# Reading a nanobody interface, mutant by mutant

A tyrosine on a helix, with aspartates close on either side, is the landmark of this site on the ribosomal subunit interface protein from Bacillales. The binder is a nanobody, numbered sequentially rather than by an antibody scheme.

Target sequence, possibly a single domain: MIRFEIHGDNLTITDAIRNYIEEKIGKLERYFNDVPNAVAHVKVKTYSNSATKIEVTIPLKNVTLRAEERNDDLYAGIDLINNKLERQVSKI

Starting nanobody: QVQLQESGGGLVQPGGSLRLSCAASGSDFSRYLMGWYRQAPGKQREQVATIRNEDYIYYADSVKGRFTISRDNAKNTVYLQMNSLKPEDTAVYYCNAEETYGRYAGQQSWGQGTQVTVSS

The predicted pose of the binder on its target:
């Protein structure tokens, strides 16, 4: 089961944002052989130029998964982050 | 600034149904993540259902299979169909709109609430 540590910089992490992150990225657990208690570190921030940035880091036993995405739509950004992380973990 | 107005609440017997509506005023309705929250007396407000588009819909476990959220972007309206209602569904139901774009992402607007009472 992936645990989430989610931090917002210049935005509130709402229930909807948290649930979306956990549901999308949490499904990566199916690839985590023998890594109980994996922790996903998520940083979400907004910029004055109307972009959002999402950074996700998941340390595993022998590899650290990491992706970042800048997107005007926060939720589209989470989708793209998940795609990037899935590509990384599927190649291990 | 989006303004939200809920309607459709009322008194219903256990097992009954209600349909809540939330009309939004303002532009860019399709960009908002829309949702329904509820607060029973003495409890914290809880998320009930949230919809971004057809590909993302969230339901709380307590309402899955009984409640359906939908939206009509042409009418700037979000709906909550509530079936098989139980006394524990009794609460004030609030419409919520959450910004998804840019520096305002995560900012929320709330309606005034509509009472749902499930009682014999």
């Amino acid at each position: 089961m992936i645990r989430f540590e989610i931090h917002g910089d210049n935005l509130t992490i709402t229930d909807a944002i948290r649930n979306y992150i956990e549901e999308k990225i949490g499904k990566l657990e199916r690839y985590f052989n023998d890594v109980p208690n994996a922790v996903a570190h998520v940083k979400v921030k907004t910029y004055s130029n109307s972009a959002t940035k999402i950074e996700v880091t998941i340390p595993l036993k022998n590899v650290t998964l990491r992706a970042e995405e800048r997107n005007d739509d926060l939720y589209a950004g989470i989708d793209l982050i998940n795609n990037k992380l899935e590509r990384q973990v599927s190649k291990i | 600034q989006v303004q939200l107005q809920e309607s459709g609440g009322g008194l219903v017997q256990p097992g009954g149904s209600l349909r809540l509506s939330c009309a939004a005023s303002g532009s860019d309705f399709s960009r908002y993540l829309m949702g329904w929250y509820r607060q029973a007396p003495g409890k914290q407000r809880e998320q009930v259902a949230t919809i971004r588009n057809e590909d993302y819909i969230y339901y709380a476990d307590s309402v899955k299979g009984r409640f359906t959220i939908s939206r009509d972007n042409a009418k700037n309206t979000v709906y909550l169909q509530m079936n098989s209602l139980k006394p524990e569904d009794t609460a004030v139901y609030y419409c919520n709109a959450e910004e998804t774009y840019g520096r305002y992402a995560g900012q929320q607007s709330w309606g005034q609430g509509t009472q749902v009472t499930v009682s014999s």

All structures and outcomes here come from computational prediction, not measurement. Substitutions are always in the binder, and each mutant is compared with the template, the best design so far.

## 1. T100S/Y101Q/G102R

What is the predicted effect of T100S/Y101Q/G102R on binding?

Result: Positive, and this mutant becomes the template. In CDR3, S100 and Q101 add hydrogen bonds to target D73. R102 keeps glycine's backbone bond to target D72, adds a salt bridge there, and reaches target N49, S50 and T52. Polar and positive groups plausibly suit this acidic loop, though no substitution is isolated.

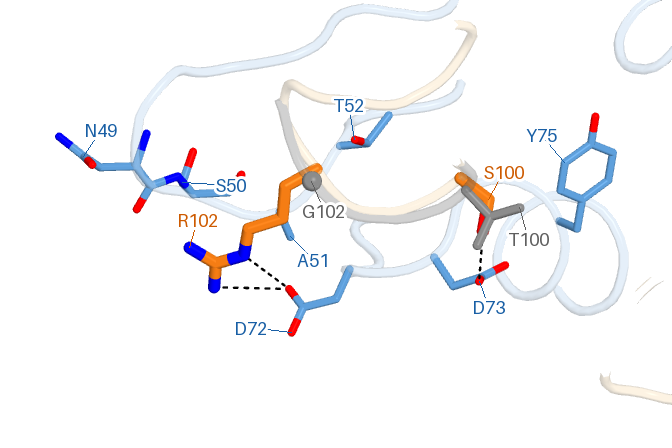
G102R and T100S near target N49, S50, D72 and D73, with old side chains gray, new ones orange and target residues blue. Dashes in these pictures mark polar contacts in a single prediction; the discussion ignores those that don't recur across predictions.

## 2. R52D/Y58F/R102K

What does R52D/Y58F/R102K do to modelled binding?

Result: It impairs it severely, and no reliable complex emerges. In the template, CDR2's R52 pairs with target D79 and hydrogen-bonds to target Y20. An aspartate could be repelled there, but the simultaneous loss of the binder's Y58 hydroxyl and R102 guanidinium leaves the cause open.

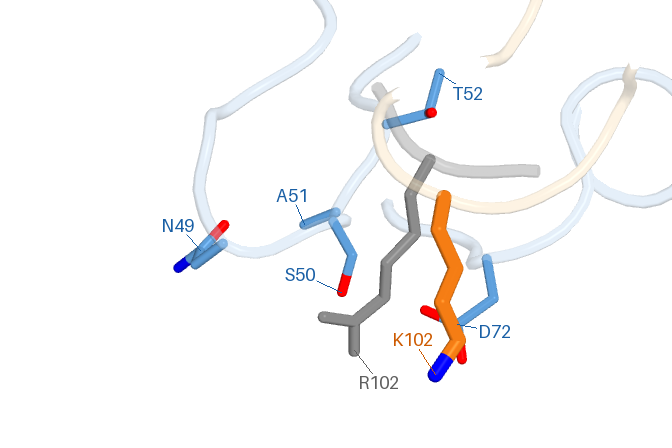
R102K beside target N49, S50, T52 and D72.

## 3. Y56F/Y58K/A105G

Could Y56F/Y58K/A105G boost predicted affinity?

Result: No, it likely reduces it sharply, and the binder's placement becomes uncertain. The template rests Y56 on target Y20, Y58 on target N19 and E23, and A105 on target L74. Removing a hydroxyl, a ring and a methyl together may weaken both CDR2 and CDR3 packing.

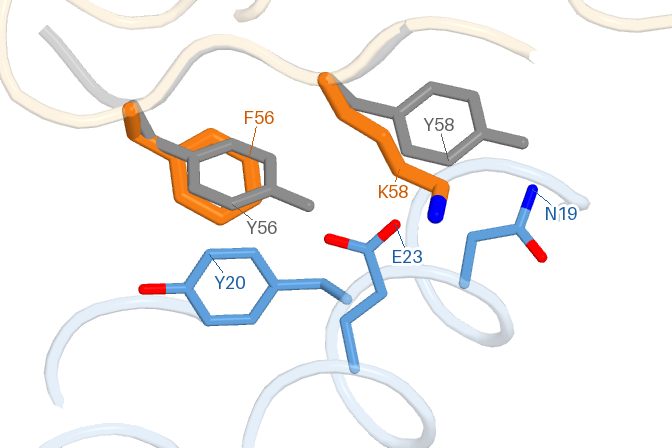
Y56F and Y58K, laid onto the template's pose, near target N19, Y20 and E23.

## 4. S100R/R103F

How does S100R/R103F affect predicted binding?

Result: Very negatively. R100 trades serine's hydrogen bond to target D73 for a salt bridge, while binder Q101 loses its bond to that aspartate. F103 lies against target Y47 and S48 but cannot donate arginine's hydrogen bond to the S48 backbone, which may be the costlier change.

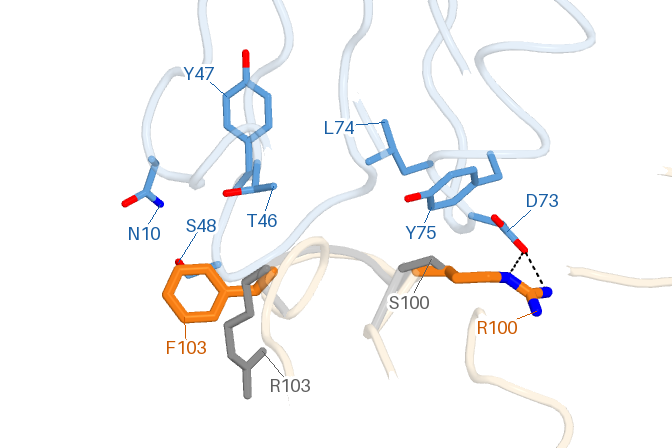
S100R and R103F near target Y47, S48, D73 and Y75.

## 5. R52S/R102K/R103K

What happens to computed binding with R52S/R102K/R103K?

Result: It is greatly impaired. S52 has no lasting contact, giving up target Y20, Y75 and D79. K102 loses the salt bridge to target D72 and the bond to target N49, and K103 only grazes the loop around target S48. Positive charge alone seems a poor replacement for arginine's branched hydrogen-bonding group.

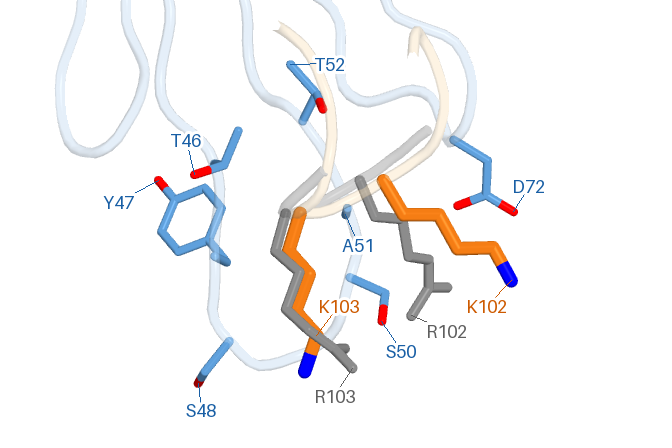
R102K and R103K near target S48, S50, T52 and D72.

## 6. Y56H/Y58S/A105Y

Could Y56H/Y58S/A105Y strengthen modelled binding?

Result: No, it likely weakens it greatly, with no dependable pose to inspect. Smaller CDR2 side chains may cover target N19, Y20 and E23 poorly, while tyrosine may crowd the space that binder A105 occupies beside target L74.

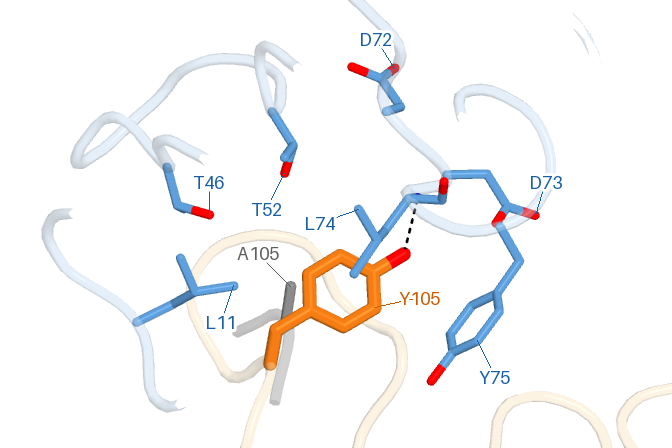
A105Y near target L11, T46, T52 and L74.

## 7. Y56F/S100D

What is the expected effect of Y56F/S100D on binding?

Result: Strongly negative. F56 still meets target Y20, although binder R52 leaves that ring and pairs with target D73. D100 keeps its backbone bond to target L74 but replaces serine's hydrogen bond to D73 with a like charge. Repulsion is a plausible contributor.

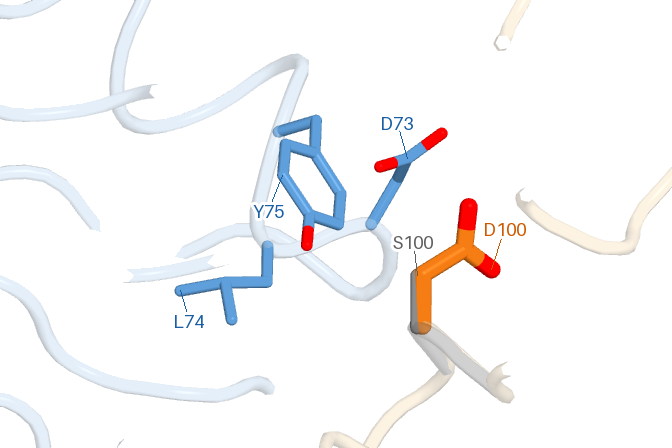
S100D beside target D73, L74 and Y75.

## 8. S100F/Q101N/A105I

What does S100F/Q101N/A105I do to predicted binding?

Result: It impairs it severely. F100 cannot form serine's hydrogen bond to target D73, and N101 now bonds to that residue's backbone. I105 reaches beyond target L74 to L11, T46 and T52, but binder L33 loses target Y75 and binder R52 loses target Y20. The added bulk may shift the fit.

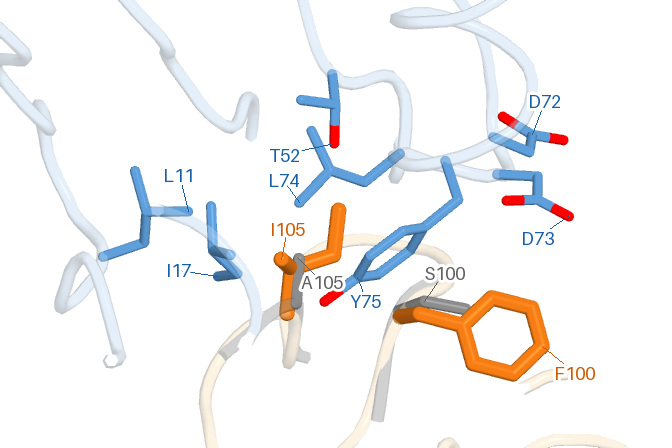
S100F and A105I near target L11, T52, D73, L74 and Y75.

## 9. Y56D/R102Y/R103H

Could Y56D/R102Y/R103H raise computed affinity?

Result: No, it likely lowers it. D56 still touches target Y20 but brings negative charge close to target D79. Y102 offers target D72 a hydrogen bond instead of a salt bridge, and H103 loses the bond to target S48's backbone. Making the binder more negative probably suits this acidic surface poorly.

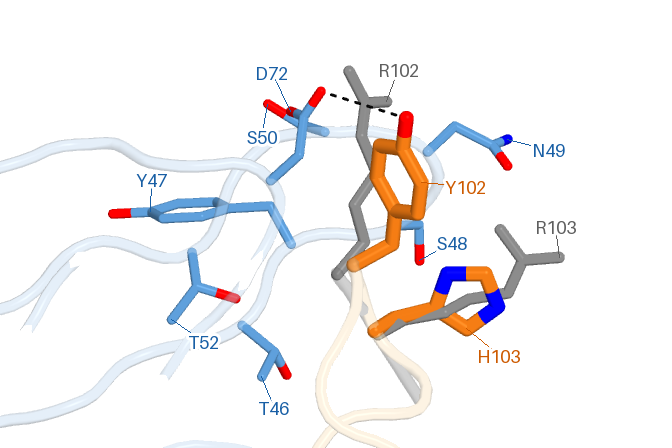
R102Y and R103H near target S48, N49, T52 and D72.

## 10. E99D/Q101Y

How does E99D/Q101Y affect modelled binding?

Result: Positively, and both substitutions join the template. CDR3 position 99 makes no stable contact before or after. The restored Y101 rests on target D72 instead of hydrogen-bonding to target D73, which gains a salt bridge from binder R52. The contacts do not clearly explain the gain, but glutamine's bond appears dispensable.

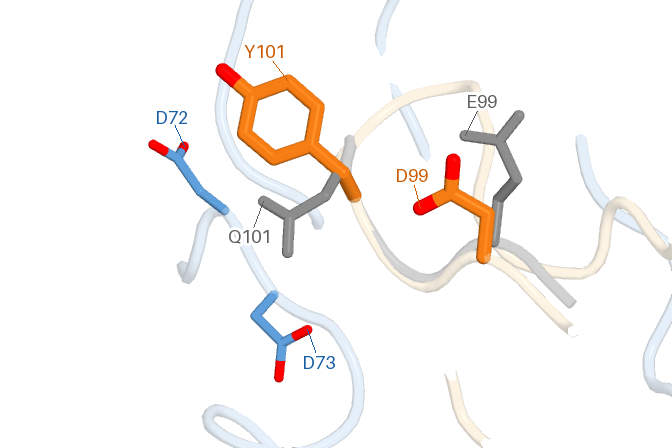
Q101Y and E99D near target D72 and D73.

## 11. R31M/Y101F/R102G

What becomes of predicted binding with R31M/Y101F/R102G?

Result: It is greatly impaired. CDR1 position 31 remains without steady contact, and F101 lies against target D72 and D73. G102 retains backbone bonding but surrenders the salt bridge to D72 and the contacts with target N49 and S50. This suggests that arginine's side chain matters.

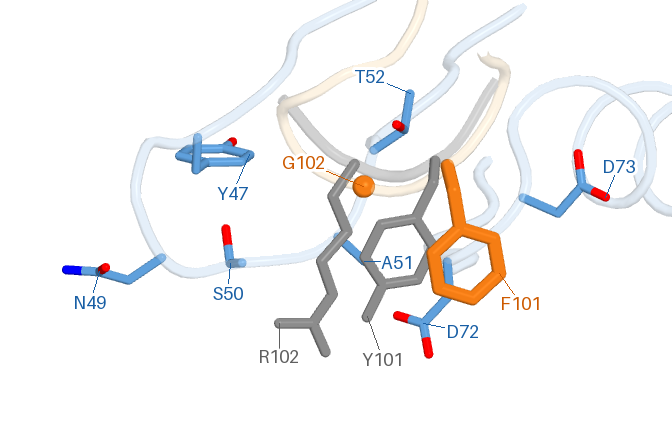
R102G and Y101F near target N49, S50, D72 and D73.

## 12. R31L/S100H/R102N

Could R31L/S100H/R102N improve expected binding?

Result: No, it likely reduces it. L31 finds no lasting partner, and H100 preserves serine's contacts. N102 hydrogen-bonds to target D72 but has neither the charge to pair with it nor the reach to target N49 and S50, a plausible cost. Binder R52 also loses its salt bridge to target D73.

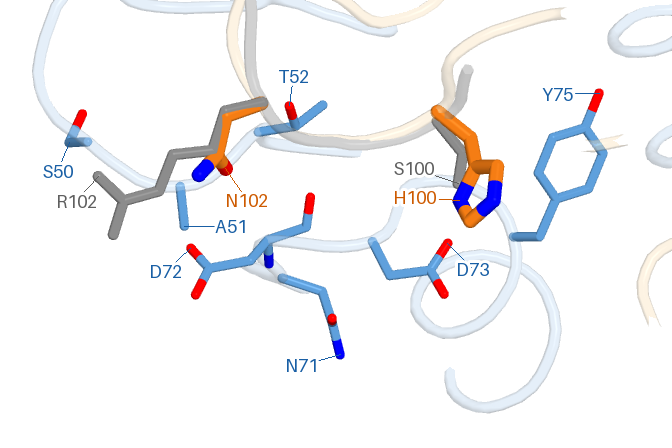
R102N and S100H near target S50, D72, D73 and Y75.

## 13. R31Y/R102K/R103T

What is the computed effect of R31Y/R102K/R103T on binding?

Result: Strongly negative. Y31 gains contact with target D73. However, K102 again fails to form arginine's links to target D72's side chain and N49's backbone, and T103 touches target S48 without hydrogen-bonding. The new ring apparently cannot offset those losses.

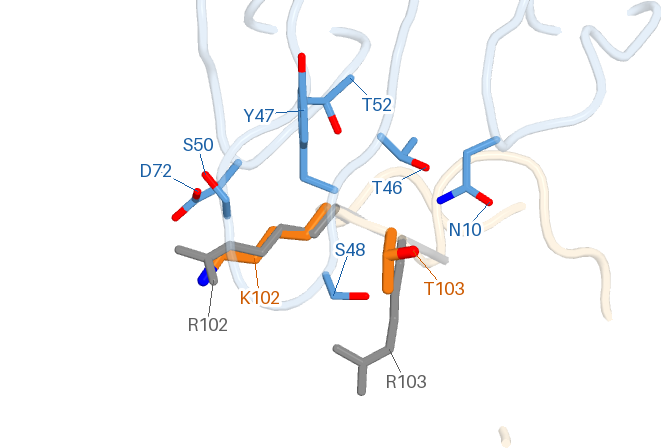
R102K and R103T near target S48, S50, T52 and D72.

## 14. R31K/L33V

What does R31K/L33V do to modelled binding?

Result: It leaves it about unchanged, so the template stays. K31, like arginine, has no steady partner, and V33 meets target Y75 as leucine does. Elsewhere, binder E98 gains target I17 while binder Y58 loses target E23. CDR1 seems to tolerate these conservative changes.

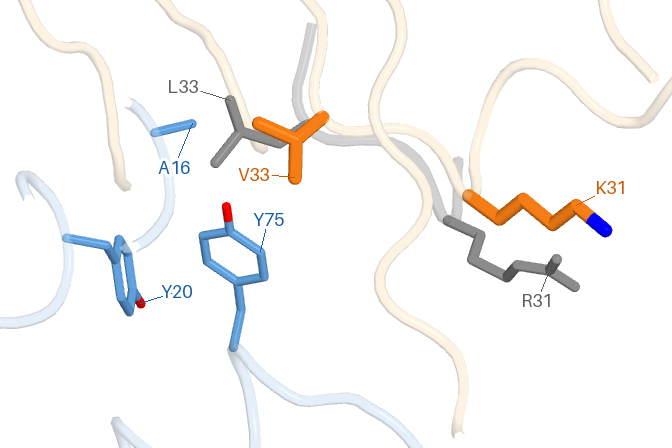
L33V and R31K near target A16, Y20 and Y75.

## 15. L33V/S100R

Could L33V/S100R boost predicted affinity?

Result: No, it likely stays level, and neither substitution is kept. V33 still touches target Y75. R100 forms a salt bridge with target D73 as binder R52 loses its own, perhaps an even trade. Arginine can therefore be tolerated at 100, which casts suspicion on R103F in mutant 4, although the templates differ.

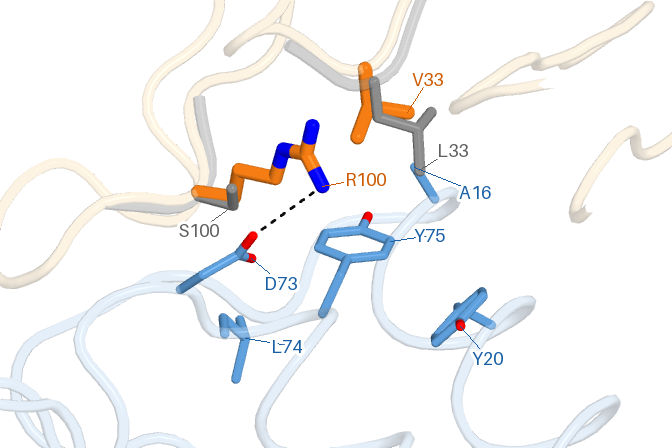
S100R and L33V near target D73, L74 and Y75.

## 16. D55R/Y56I/Y58W

How does D55R/Y56I/Y58W affect expected binding?

Result: Positively, and all three CDR2 substitutions enter the template. R55 only brushes target Y20 and D79 but replaces a negative charge near an acidic surface. I56 leaves target E23 and nestles against Y20, Y75 and D79, while binder R52 withdraws from both tyrosines.

W58 keeps contact with target N19 and E23 and adds a hydrogen bond to E23. In the framework, binder K64 gains a salt bridge to E23 and binder Q47 engages target A16. Packing and charge may both help, but the credit cannot be divided.

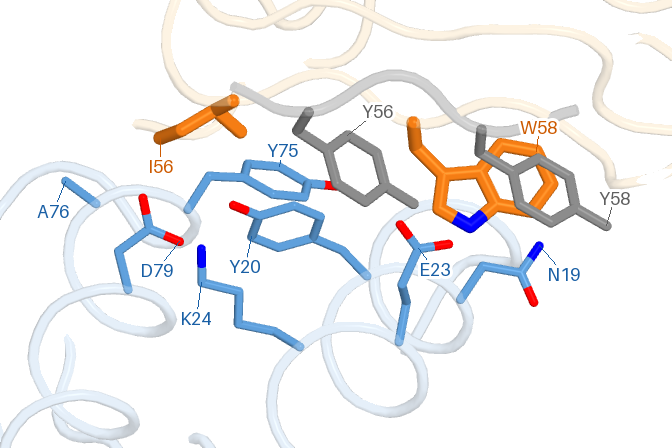
Y56I and Y58W near target N19, Y20, E23, Y75 and D79.

## 17. E98Q/S100N/G106N

What happens to computed binding with E98Q/S100N/G106N?

Result: It is impaired. Q98 keeps its hydrogen bond to target T14 but loses the one to target Y75. N100 loses the bonds to target D73 and L74, and binder R102 loses its bonds to the backbone of target N49 and D72. CDR3 appears to loosen, despite N106 bonding to target T12's backbone where glycine hardly made contact.

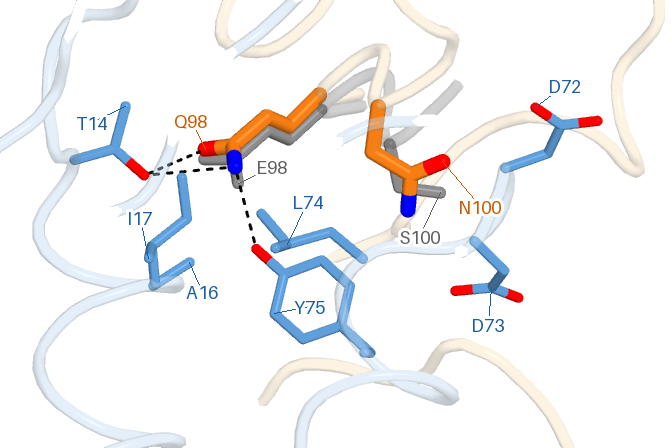
S100N and E98Q near target T14, D73, L74 and Y75.

## 18. E98M/S100Y

Could E98M/S100Y strengthen predicted binding?

Result: No, it likely weakens it greatly, and no trustworthy pose results. Methionine cannot reproduce binder E98's hydrogen bonds to target T14 and Y75, and tyrosine may not reproduce binder S100's bond to target D73. Either could unsettle CDR3.

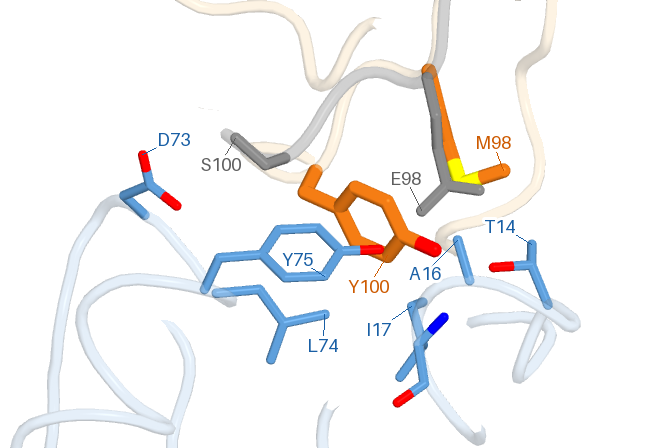
S100Y and E98M, laid onto the template's pose, near target T14, D73, L74 and Y75.

## What the target wants

The best design is mutant 16, which carries D55R/Y56I/Y58W/E99D/T100S/G102R relative to the start. It is predicted to bind far better, with a confidently modelled interface.

Final sequence: QVQLQESGGGLVQPGGSLRLSCAASGSDFSRYLMGWYRQAPGKQREQVATIRNERIIWYADSVKGRFTISRDNAKNTVYLQMNSLKPEDTAVYYCNAEDSYRRYAGQQSWGQGTQVTVSS

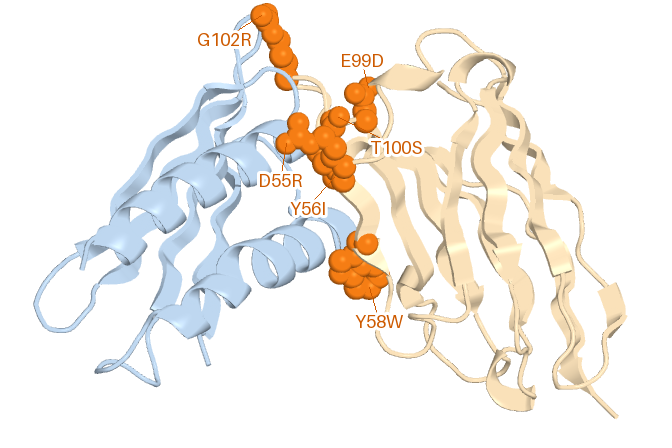
The final complex, with the target pale blue, the binder pale orange and side chains that differ from the start as orange spheres.

The predictions favor a CDR3 held by backbone bonds to target D72 and L74. They favor arginine at binder 102 for target D72 and N49, and at 103 for target S48. Serine at 100 bonds to target D73, though arginine can be tolerated. Glutamate at 98 links target T14 and Y75, tyrosine at 101 rests on target D72, and a small alanine at 105 meets target L74.

Elsewhere in the binder, they favor arginine at 52 for the target's aspartates, leucine or valine at 33 against target Y75, and the combination of R55, I56 and W58 along the target's helices. Framework Q47 and K64 add polar links to target N19 and E23.

Mutants fare worse in the predictions when they put acids at binder 52, 56 or 100, replace the arginines at 52, 102 or 103, remove E98, or change A105. Every mutant combines substitutions, so these preferences remain inferences.